The starting design is a 124-residue nanobody that meets its target mainly through its CDR3 loop. The target is an SH3b domain-containing protein from Actinomycetes, and the sequence here may be one domain of it.

Target: MGAALLATALLGGTAGVAAAAPEVGTQAARGYVTQGNLRKDPNLSAAIIVTIYNQWVDINCWIDAGPNGFGSNRWFKATYYGQTGYLSSGVVSSQPSVGHC

Starting nanobody: QVQLVESGGGLVQTGDSLRLSCAASGRTFGVTLMGWFRQAPGKERELVAAIILESGSTYYADFAKGRFTISRDNAKNMLYLRMSSLKPEDTAVYYCAAVEVRRIGGGGYEEDYWGQGTQVTVSS

A model of the two together, with the target as the first chain:
């Protein structure tokens, strides 16, 4: 690893413990949310963890589940200030390319 | 803005039926889901039933299946919950809720609206 891994890595959410590498969450893709509810589960009836206003958020992965109200079943698992939950794809602009959850 | 006003709560006896109503008004065009939630003292608010407005698809919590029916009058913007075979454990404040989504510019957004709630008390 090049030492450079540096900063690097560790896969996914736990490996980042080492921190050094860019990699931990630093390579996570980002999406912009004007107003969207970060929910505990990928459906519109799920409890809201927090409402996000005018912020870039880390987008971890996508999953298709219940209807999201925008004519799609697509949800993003996302992390915002240490809280992880699900955003309707319809509230995320500048959607990044991410993998399936 | 969406306003939701519940009615139809009250004191009833075990085994009774009761129909809750929720009148929706304001900017309701973008409402995509409506539902009923309840909160008993000392417990978290929980889903009772929901309906997706475009498709009419319904969803029920396990405790509600077979006893409660959600329905909607689209022309009047009314949501109903018919509750039958009521039990003391159904005692709670029942809330009407709606989820609005809108597309604005390059993004969309989502907002939940809640009524003030209506008390249902089921005595033995």
């Amino acid at each position: 690893m090049g030492a450079a891994l540096l900063a690097t890595a560790l896969l996914g959410g736990t490996a980042g413990v080492a921190a050094a590498a860019p990699e931990v969450g630093t390579q996570a893709a980002r999406g912009y949310v004007t107003q969207g509810n970060l929910r505990k589960d990928p459906n519109l009836s799920a409890a809201i963890i927090v409402t996000i206003y005018n912020q870039w958020v880390d987008i971890n992965c996508w999953i298709d589940a219940g209807p999201n109200g925008f004519g799609s079943n697509r949800w993003f698992k996302a992390t915002y200030y240490g809280q992880t939950g699900y955003l309707s794809s319809g509230v995320v602009s500048s959607q990044p390319s991410v993998g399936h959850c | 803005q969406v306003q939701l006003v519940e009615s139809g709560g009250g004191l009833v006896q075990t085994g009774d039926s009761l129909r809750l109503s929720c009148a929706a008004s304001g900017r309701t065009f973008g409402v995509t889901l409506m539902g009923w939630f309840r909160q008993a003292p000392g417990k978290e608010r929980e889903l009772v039933a929901a309906i997706i407005l475009e498709s009419g698809s319904t969803y029920y919590a396990d405790f509600a299946k077979g006893r409660f029916t959600i329905s909607r009058d689209n022309a009047k913007n009314m949501l109903y919950l018919r509750m039958s075979s009521l039990k003391p454990e159904d005692t709670a404040v029942y809330y009407c809720a709606a989820v609005e989504v809108r597309r604005i510019g390059g993004g969309g957004y989502e907002e939940d609206y809640w009524g003030q709630g209506t008390q249902v008390t089921v005595s033995s």

Nothing here is measured: structures and outcomes alike are computed predictions. Numbering runs sequentially along each chain, without an antibody scheme.

In CDR3, Glu110 pairs backbones with the target's Gln35, while Glu110 and Asp112 each hydrogen-bond to Asn37 and form a salt bridge with Arg39. Binder residues Val101 and Arg103 rest against the target's Phe70 loop. Elsewhere, the nanobody's Leu33 and Leu47 lie against target residues Leu44 and Ser45, respectively.

Each round makes one change to the parent sequence, the best design so far, and is judged against it.

Problem. The first round puts glutamate in place of Ala50, a CDR2 residue with no steady target contact. What follows?

Solution. The change is expected to enhance affinity and is carried forward. Glu50 hydrogen-bonds to the target's Ser45, probably because its longer, polar side chain reaches a partner that alanine cannot. The binder's Val99 also settles against Leu44, and its Ile104 against Thr34.

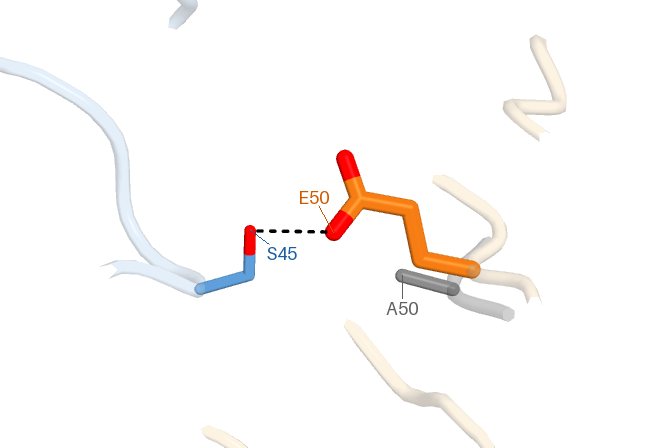
Glutamate (orange) in place of Ala50 (gray), with the target's Ser45 (blue). Here and below, any dashes link polar atoms that lie close in one sampled model; only those that persist from model to model count as bonds in the text.

Problem. Thr32 in CDR1 lies against the target's Gly69. How does valine fare in its place?

Solution. Expected affinity is about the same, so the parent sequence stays. Val32 also touches Gly69, though the binder's Ile104 leaves Thr34. Valine has nearly threonine's shape, which suggests that the hydroxyl adds little here.

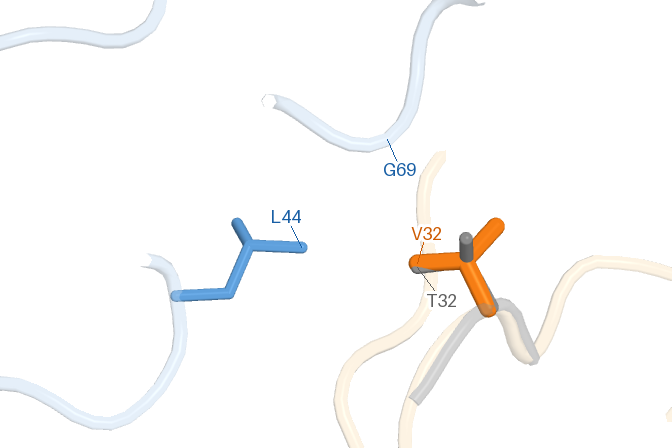
Valine in place of Thr32, with the target's Leu44 and Gly69.

Problem. Gly108 in CDR3 makes a backbone hydrogen bond with the target's Gly90. What does valine do in its place?

Solution. It is expected to reduce affinity and is set aside. Val108 bonds through its backbone to Thr34 and Gln35 instead, and touches Phe70. Other contacts rearrange, with the binder's Leu47 and Glu50 both losing Ser45. Fitting a branched side chain here may pull the nanobody slightly out of position.

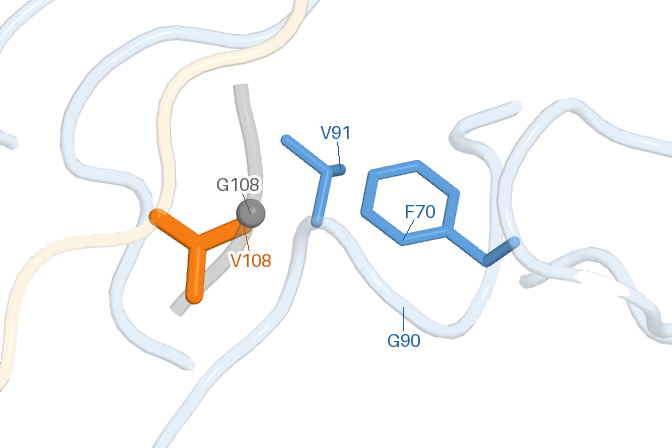
Valine in place of Gly108, with the target's Phe70, Gly90 and Val91.

Problem. Leu33 in CDR1 presses against the target's Leu44. What happens with alanine in its place?

Solution. Expected affinity falls, and leucine stays. Ala33 only grazes Leu44, and the binder's Ile104 loses Thr34. A methyl group is probably too short to preserve the hydrophobic contact between the leucines.

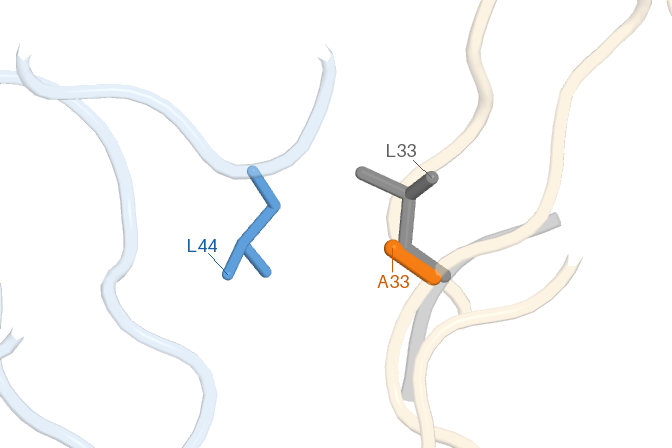
Alanine in place of Leu33, with the target's Leu44.

Problem. Gly106 in CDR3 just brushes the target's Ser93. What comes of glutamate in its place?

Solution. This change is expected to enhance affinity, and it joins Glu50 in the parent sequence. Glu106 only skims Val92 and Ser93, while the binder's Ile104 loses Thr34, so the contacts do not explain the gain. Replacing a flexible glycine may steady the loop.

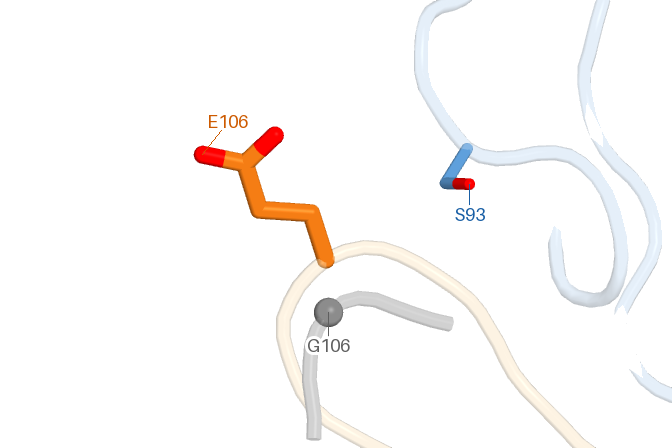
Glutamate in place of Gly106, with the target's Ser93.

Problem. Glu110 in CDR3 hydrogen-bonds to the target's Gln35 and Asn37 and forms a salt bridge with Arg39. How does serine in its place compare?

Solution. Serine is expected to reduce affinity sharply and is rejected. The nanobody can no longer be placed on the target with confidence. Serine can hydrogen-bond, but it lacks the reach and negative charge that probably make glutamate a good partner for Arg39.

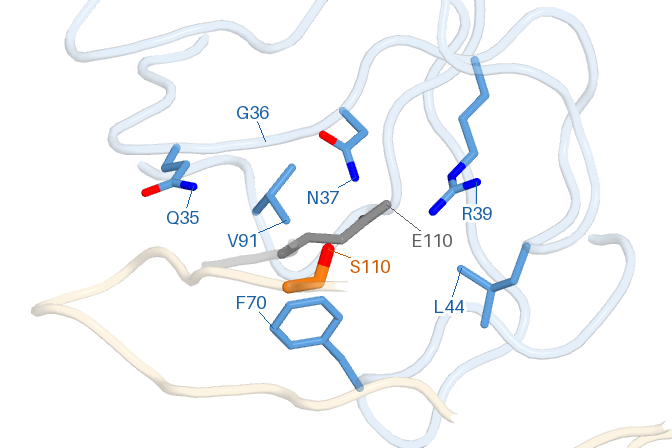
Serine in place of Glu110, with target residues including Gln35, Asn37 and Arg39.

Problem. Another round puts glycine in place of Glu110, the partner of the target's Gln35, Asn37 and Arg39. What is the effect?

Solution. A large loss of affinity is expected, so glutamate remains. The binding arrangement is again uncertain. Both serine and glycine retain the backbone groups that could pair with Gln35, suggesting that this pairing is insufficient without the acidic side chain.

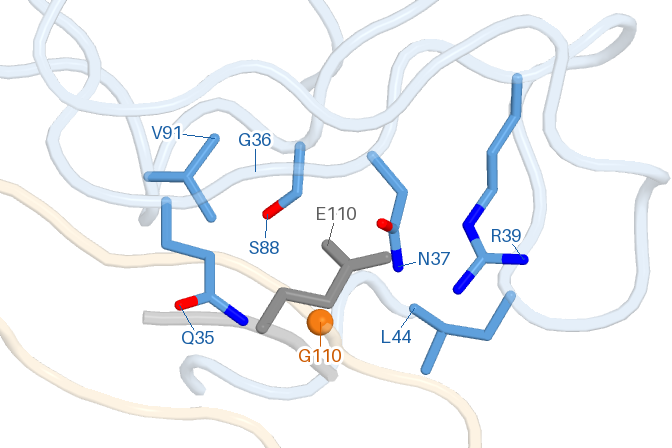
Glycine in place of Glu110, overlaid on the parent's pose, with target residues including Gln35, Asn37 and Arg39.

Problem. Glu111 in CDR3 makes only glancing contact with the target's Gln35 and Asn37. What does tyrosine bring in its place?

Solution. It is expected to reduce affinity greatly and is dropped. No reliable arrangement of the complex emerges, and the slight original contacts do not explain why. A bulky ring between the binder's Glu110 and Asp112 might distort that stretch, or the lost charge might matter near the target's Arg39.

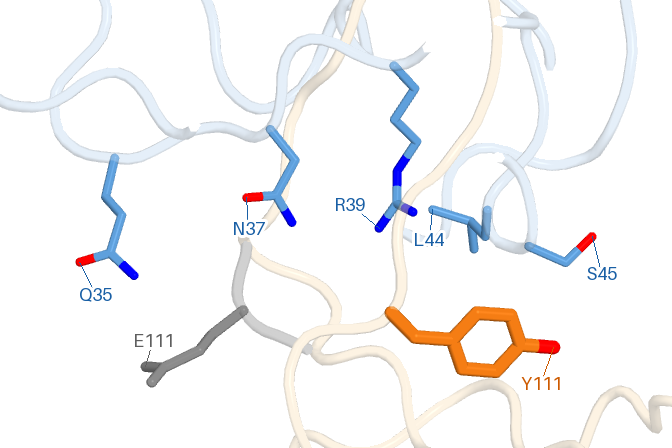
Tyrosine in place of Glu111, overlaid on the parent's pose, with target residues including Gln35, Asn37 and Arg39.

Problem. Arg103 in CDR3 lies against the target's Phe70 and, in this parent sequence, hydrogen-bonds to its backbone. What results from methionine in its place?

Solution. Lower affinity is expected, and arginine is kept. Met103 still touches Phe70, but its side chain cannot donate a hydrogen bond. Arginine's charged, polar tip seems to offer something that nonpolar contact alone does not.

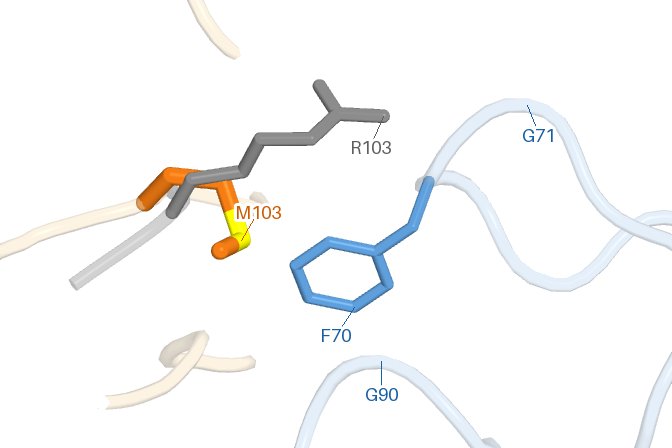
Methionine in place of Arg103, with the target's Phe70, Gly71 and Gly90.

Problem. This round puts valine in place of Leu33, the CDR1 residue against the target's Leu44. How does it fare?

Solution. Expected affinity drops steeply, so the parent sequence stands. Val33 still touches Leu44, and no lost contact accounts for the result. Valine is shorter than leucine and branches next to the backbone, which may give a poorer fit.

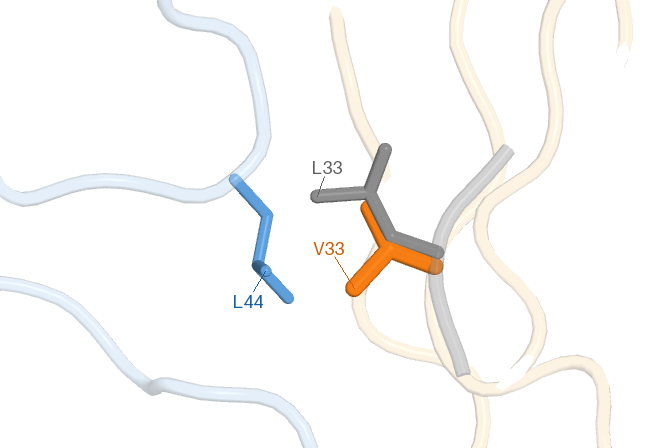
Valine in place of Leu33, with the target's Leu44.

Problem. Arg102 in CDR3 has only marginal contact with the target's Phe70. What happens with tyrosine in its place?

Solution. Tyrosine is expected to enhance affinity and enters the parent sequence alongside Glu50 and Glu106. It too hardly touches Phe70. Further along the loop, Gly108 trades its backbone bond with the target's Gly90 for one with Thr34, and Tyr109 comes to rest on Thr34. The benefit may therefore be indirect, through the shape of CDR3.

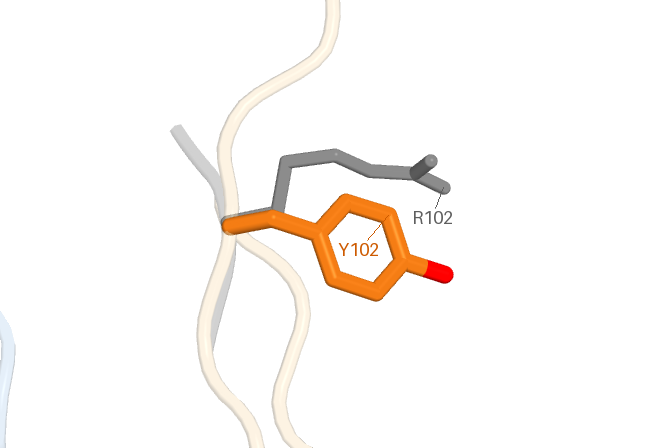
Tyrosine in place of Arg102, with no target residue close enough to be drawn.

Problem. Val101 in CDR3 sits against the target's Gly69 and Phe70. What follows from proline in its place?

Solution. The change is expected to reduce affinity severely and is discarded. Where the nanobody sits becomes uncertain. Proline restricts the backbone and removes its amide hydrogen, so it may both bend the loop and spoil valine's fit against Phe70.

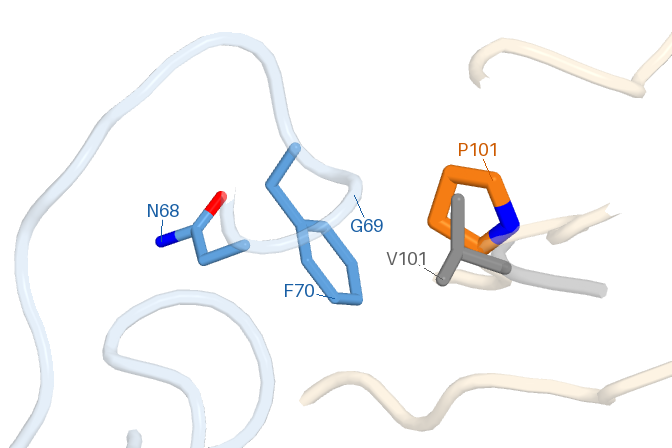
Proline in place of Val101, with the target's Asn68, Gly69 and Phe70.

Problem. Val99 in CDR3 touches the target's Leu44. How does the design respond to phenylalanine in its place?

Solution. Much lower affinity is expected, and valine stays. Phe99 still meets Leu44, but the binder's Glu110 shifts its hydrogen bonding from the side chain of Asn37 to the backbone and now touches Gly36. The binder's Thr32 also bonds to the backbone of Gly69. The large ring may crowd the interface and disturb the neighbouring polar contacts.

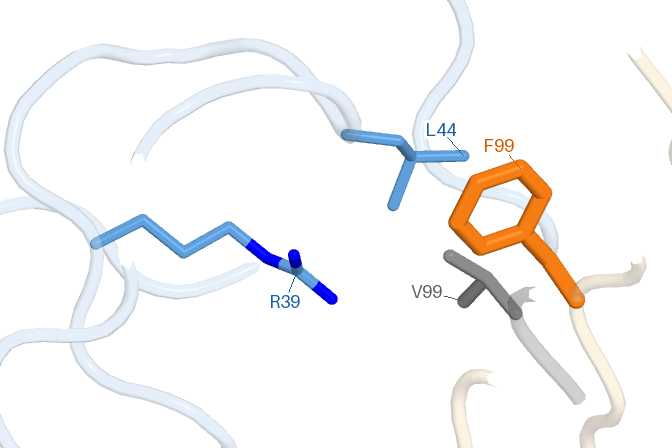
Phenylalanine in place of Val99, with the target's Arg39 and Leu44.

Problem. What about glycine in place of Val99, the same partner of the target's Leu44?

Solution. This too is expected to reduce affinity greatly and is not kept. Gly99 has no steady target contact, and the nanobody shifts: Thr32 leaves the target's Gly69, while Leu47 and Glu50 leave Ser45. Taken with phenylalanine, this suggests a space suited to a compact hydrophobic side chain.

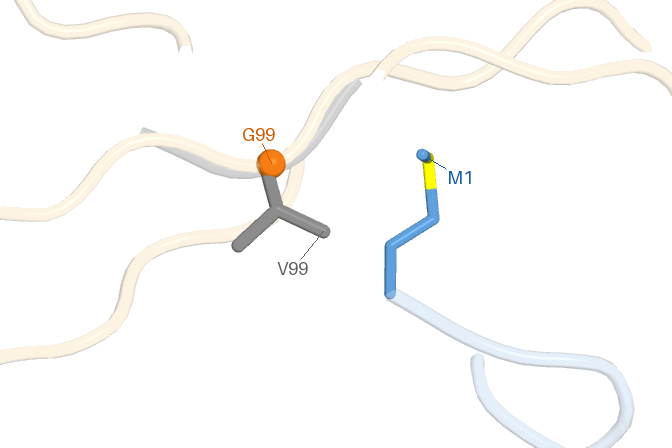
Glycine in place of Val99, with the parent binder overlaid on the new pose and the target's Met1 drawn.

Problem. This round tries alanine in place of Val101, which rests on the target's Gly69 and Phe70. What is the result?

Solution. Expected affinity is far lower, leaving the parent sequence unchanged. Ala101 touches both residues, but hydrogen bonds rearrange: the binder's Glu50 loses Ser45, its Gly108 moves from Thr34 to Gln35, and its Thr32 and Arg103 bond to the backbones of Gly69 and Gly90, respectively. Valine's bulk and shape, which neither alanine nor proline reproduces, probably help seat the loop.

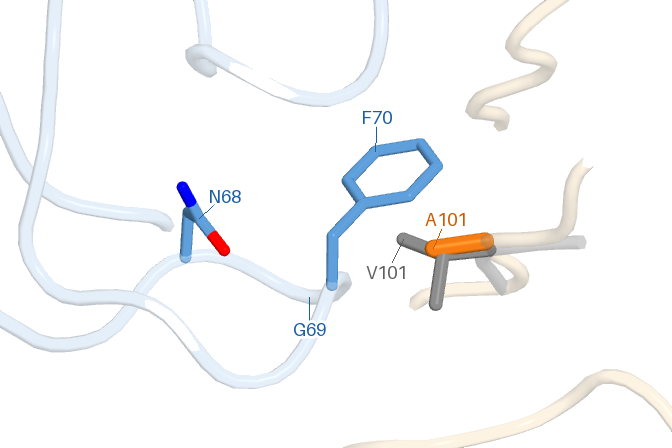
Alanine in place of Val101, with the target's Asn68, Gly69 and Phe70.

Problem. Arg103 in the current parent sequence rests against the target's Phe70. How does phenylalanine do in its place?

Solution. It is expected to reduce affinity substantially and is rejected. Phe103 keeps the contact, while the binder's Gly108 switches its backbone bond from Thr34 back to Gly90. Like methionine, phenylalanine lacks arginine's charged tip, and its rigid ring may also be harder to accommodate.

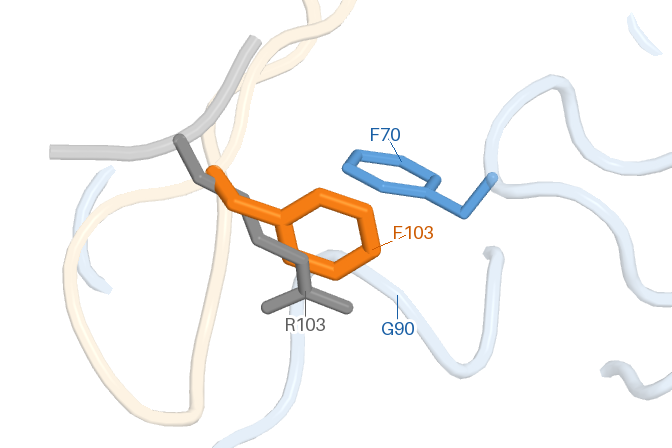
Phenylalanine in place of Arg103, with the target's Phe70 and Gly90.

Problem. What does isoleucine do in place of Leu33, against the target's Leu44?

Solution. A steep fall in affinity is expected, and leucine is retained. Ile33 still touches Leu44, so the contacts alone give no explanation. Isoleucine matches leucine in size but branches next to the backbone, as valine does. Along with the milder loss for alanine, this suggests that both reach and branching matter.

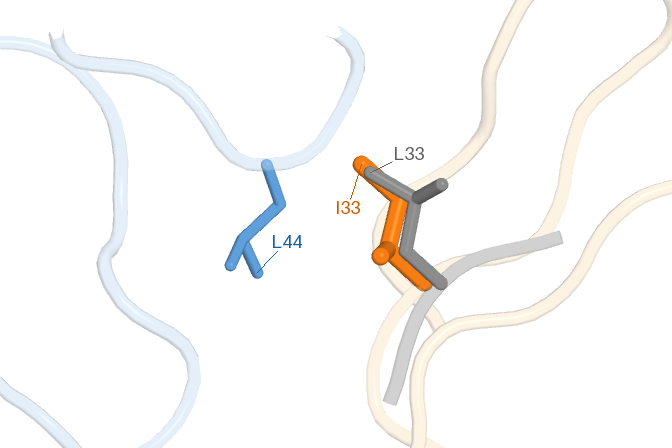
Isoleucine in place of Leu33, with the target's Leu44.

The best design overall carries glutamate in place of Ala50, glutamate in place of Gly106 and tyrosine in place of Arg102. Together these changes are expected to enhance affinity greatly over the start, and the interface is predicted with confidence.

Final nanobody: QVQLVESGGGLVQTGDSLRLSCAASGRTFGVTLMGWFRQAPGKERELVAEIILESGSTYYADFAKGRFTISRDNAKNMLYLRMSSLKPEDTAVYYCAAVEVYRIGEGGYEEDYWGQGTQVTVSS

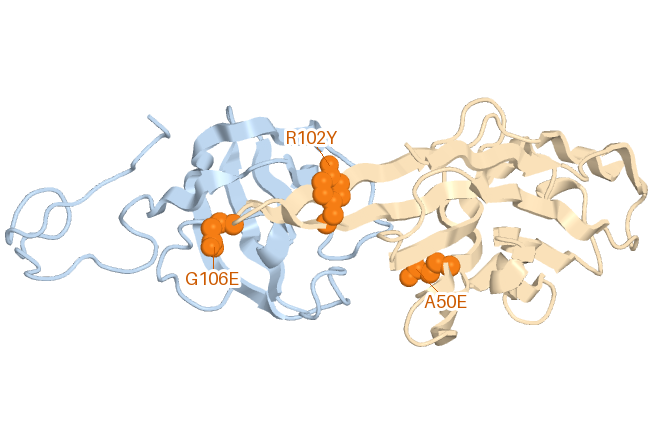
The whole final complex, with the target pale blue, the binder pale orange and the side chains that differ from the start as orange spheres.

Against this target, the predictions favor an acidic CDR3 stretch facing its Gln35, Asn37 and Arg39. Binder position 110 needs glutamate's reach and charge, position 111 does much better with glutamate than tyrosine, and Asp112 shares the polar contacts, though it was never varied. The target's Leu44 is best met by leucine at binder position 33 and valine at 99, and its Ser45 by glutamate at 50. Its Gly69 and Phe70 suit valine at binder position 101, with arginine at 103 against Phe70. Glycine at 108, tyrosine at 102 and glutamate at 106 are also favored, perhaps for the loop shape they allow.

The predictions argue against small neutral residues at 110, a shorter or differently branched side chain at 33, glycine or a large ring at 99, alanine or proline at 101, nonpolar replacements at 103 and valine at 108. At the hydrophobic contacts, close fit appears to count for more than simply touching the target.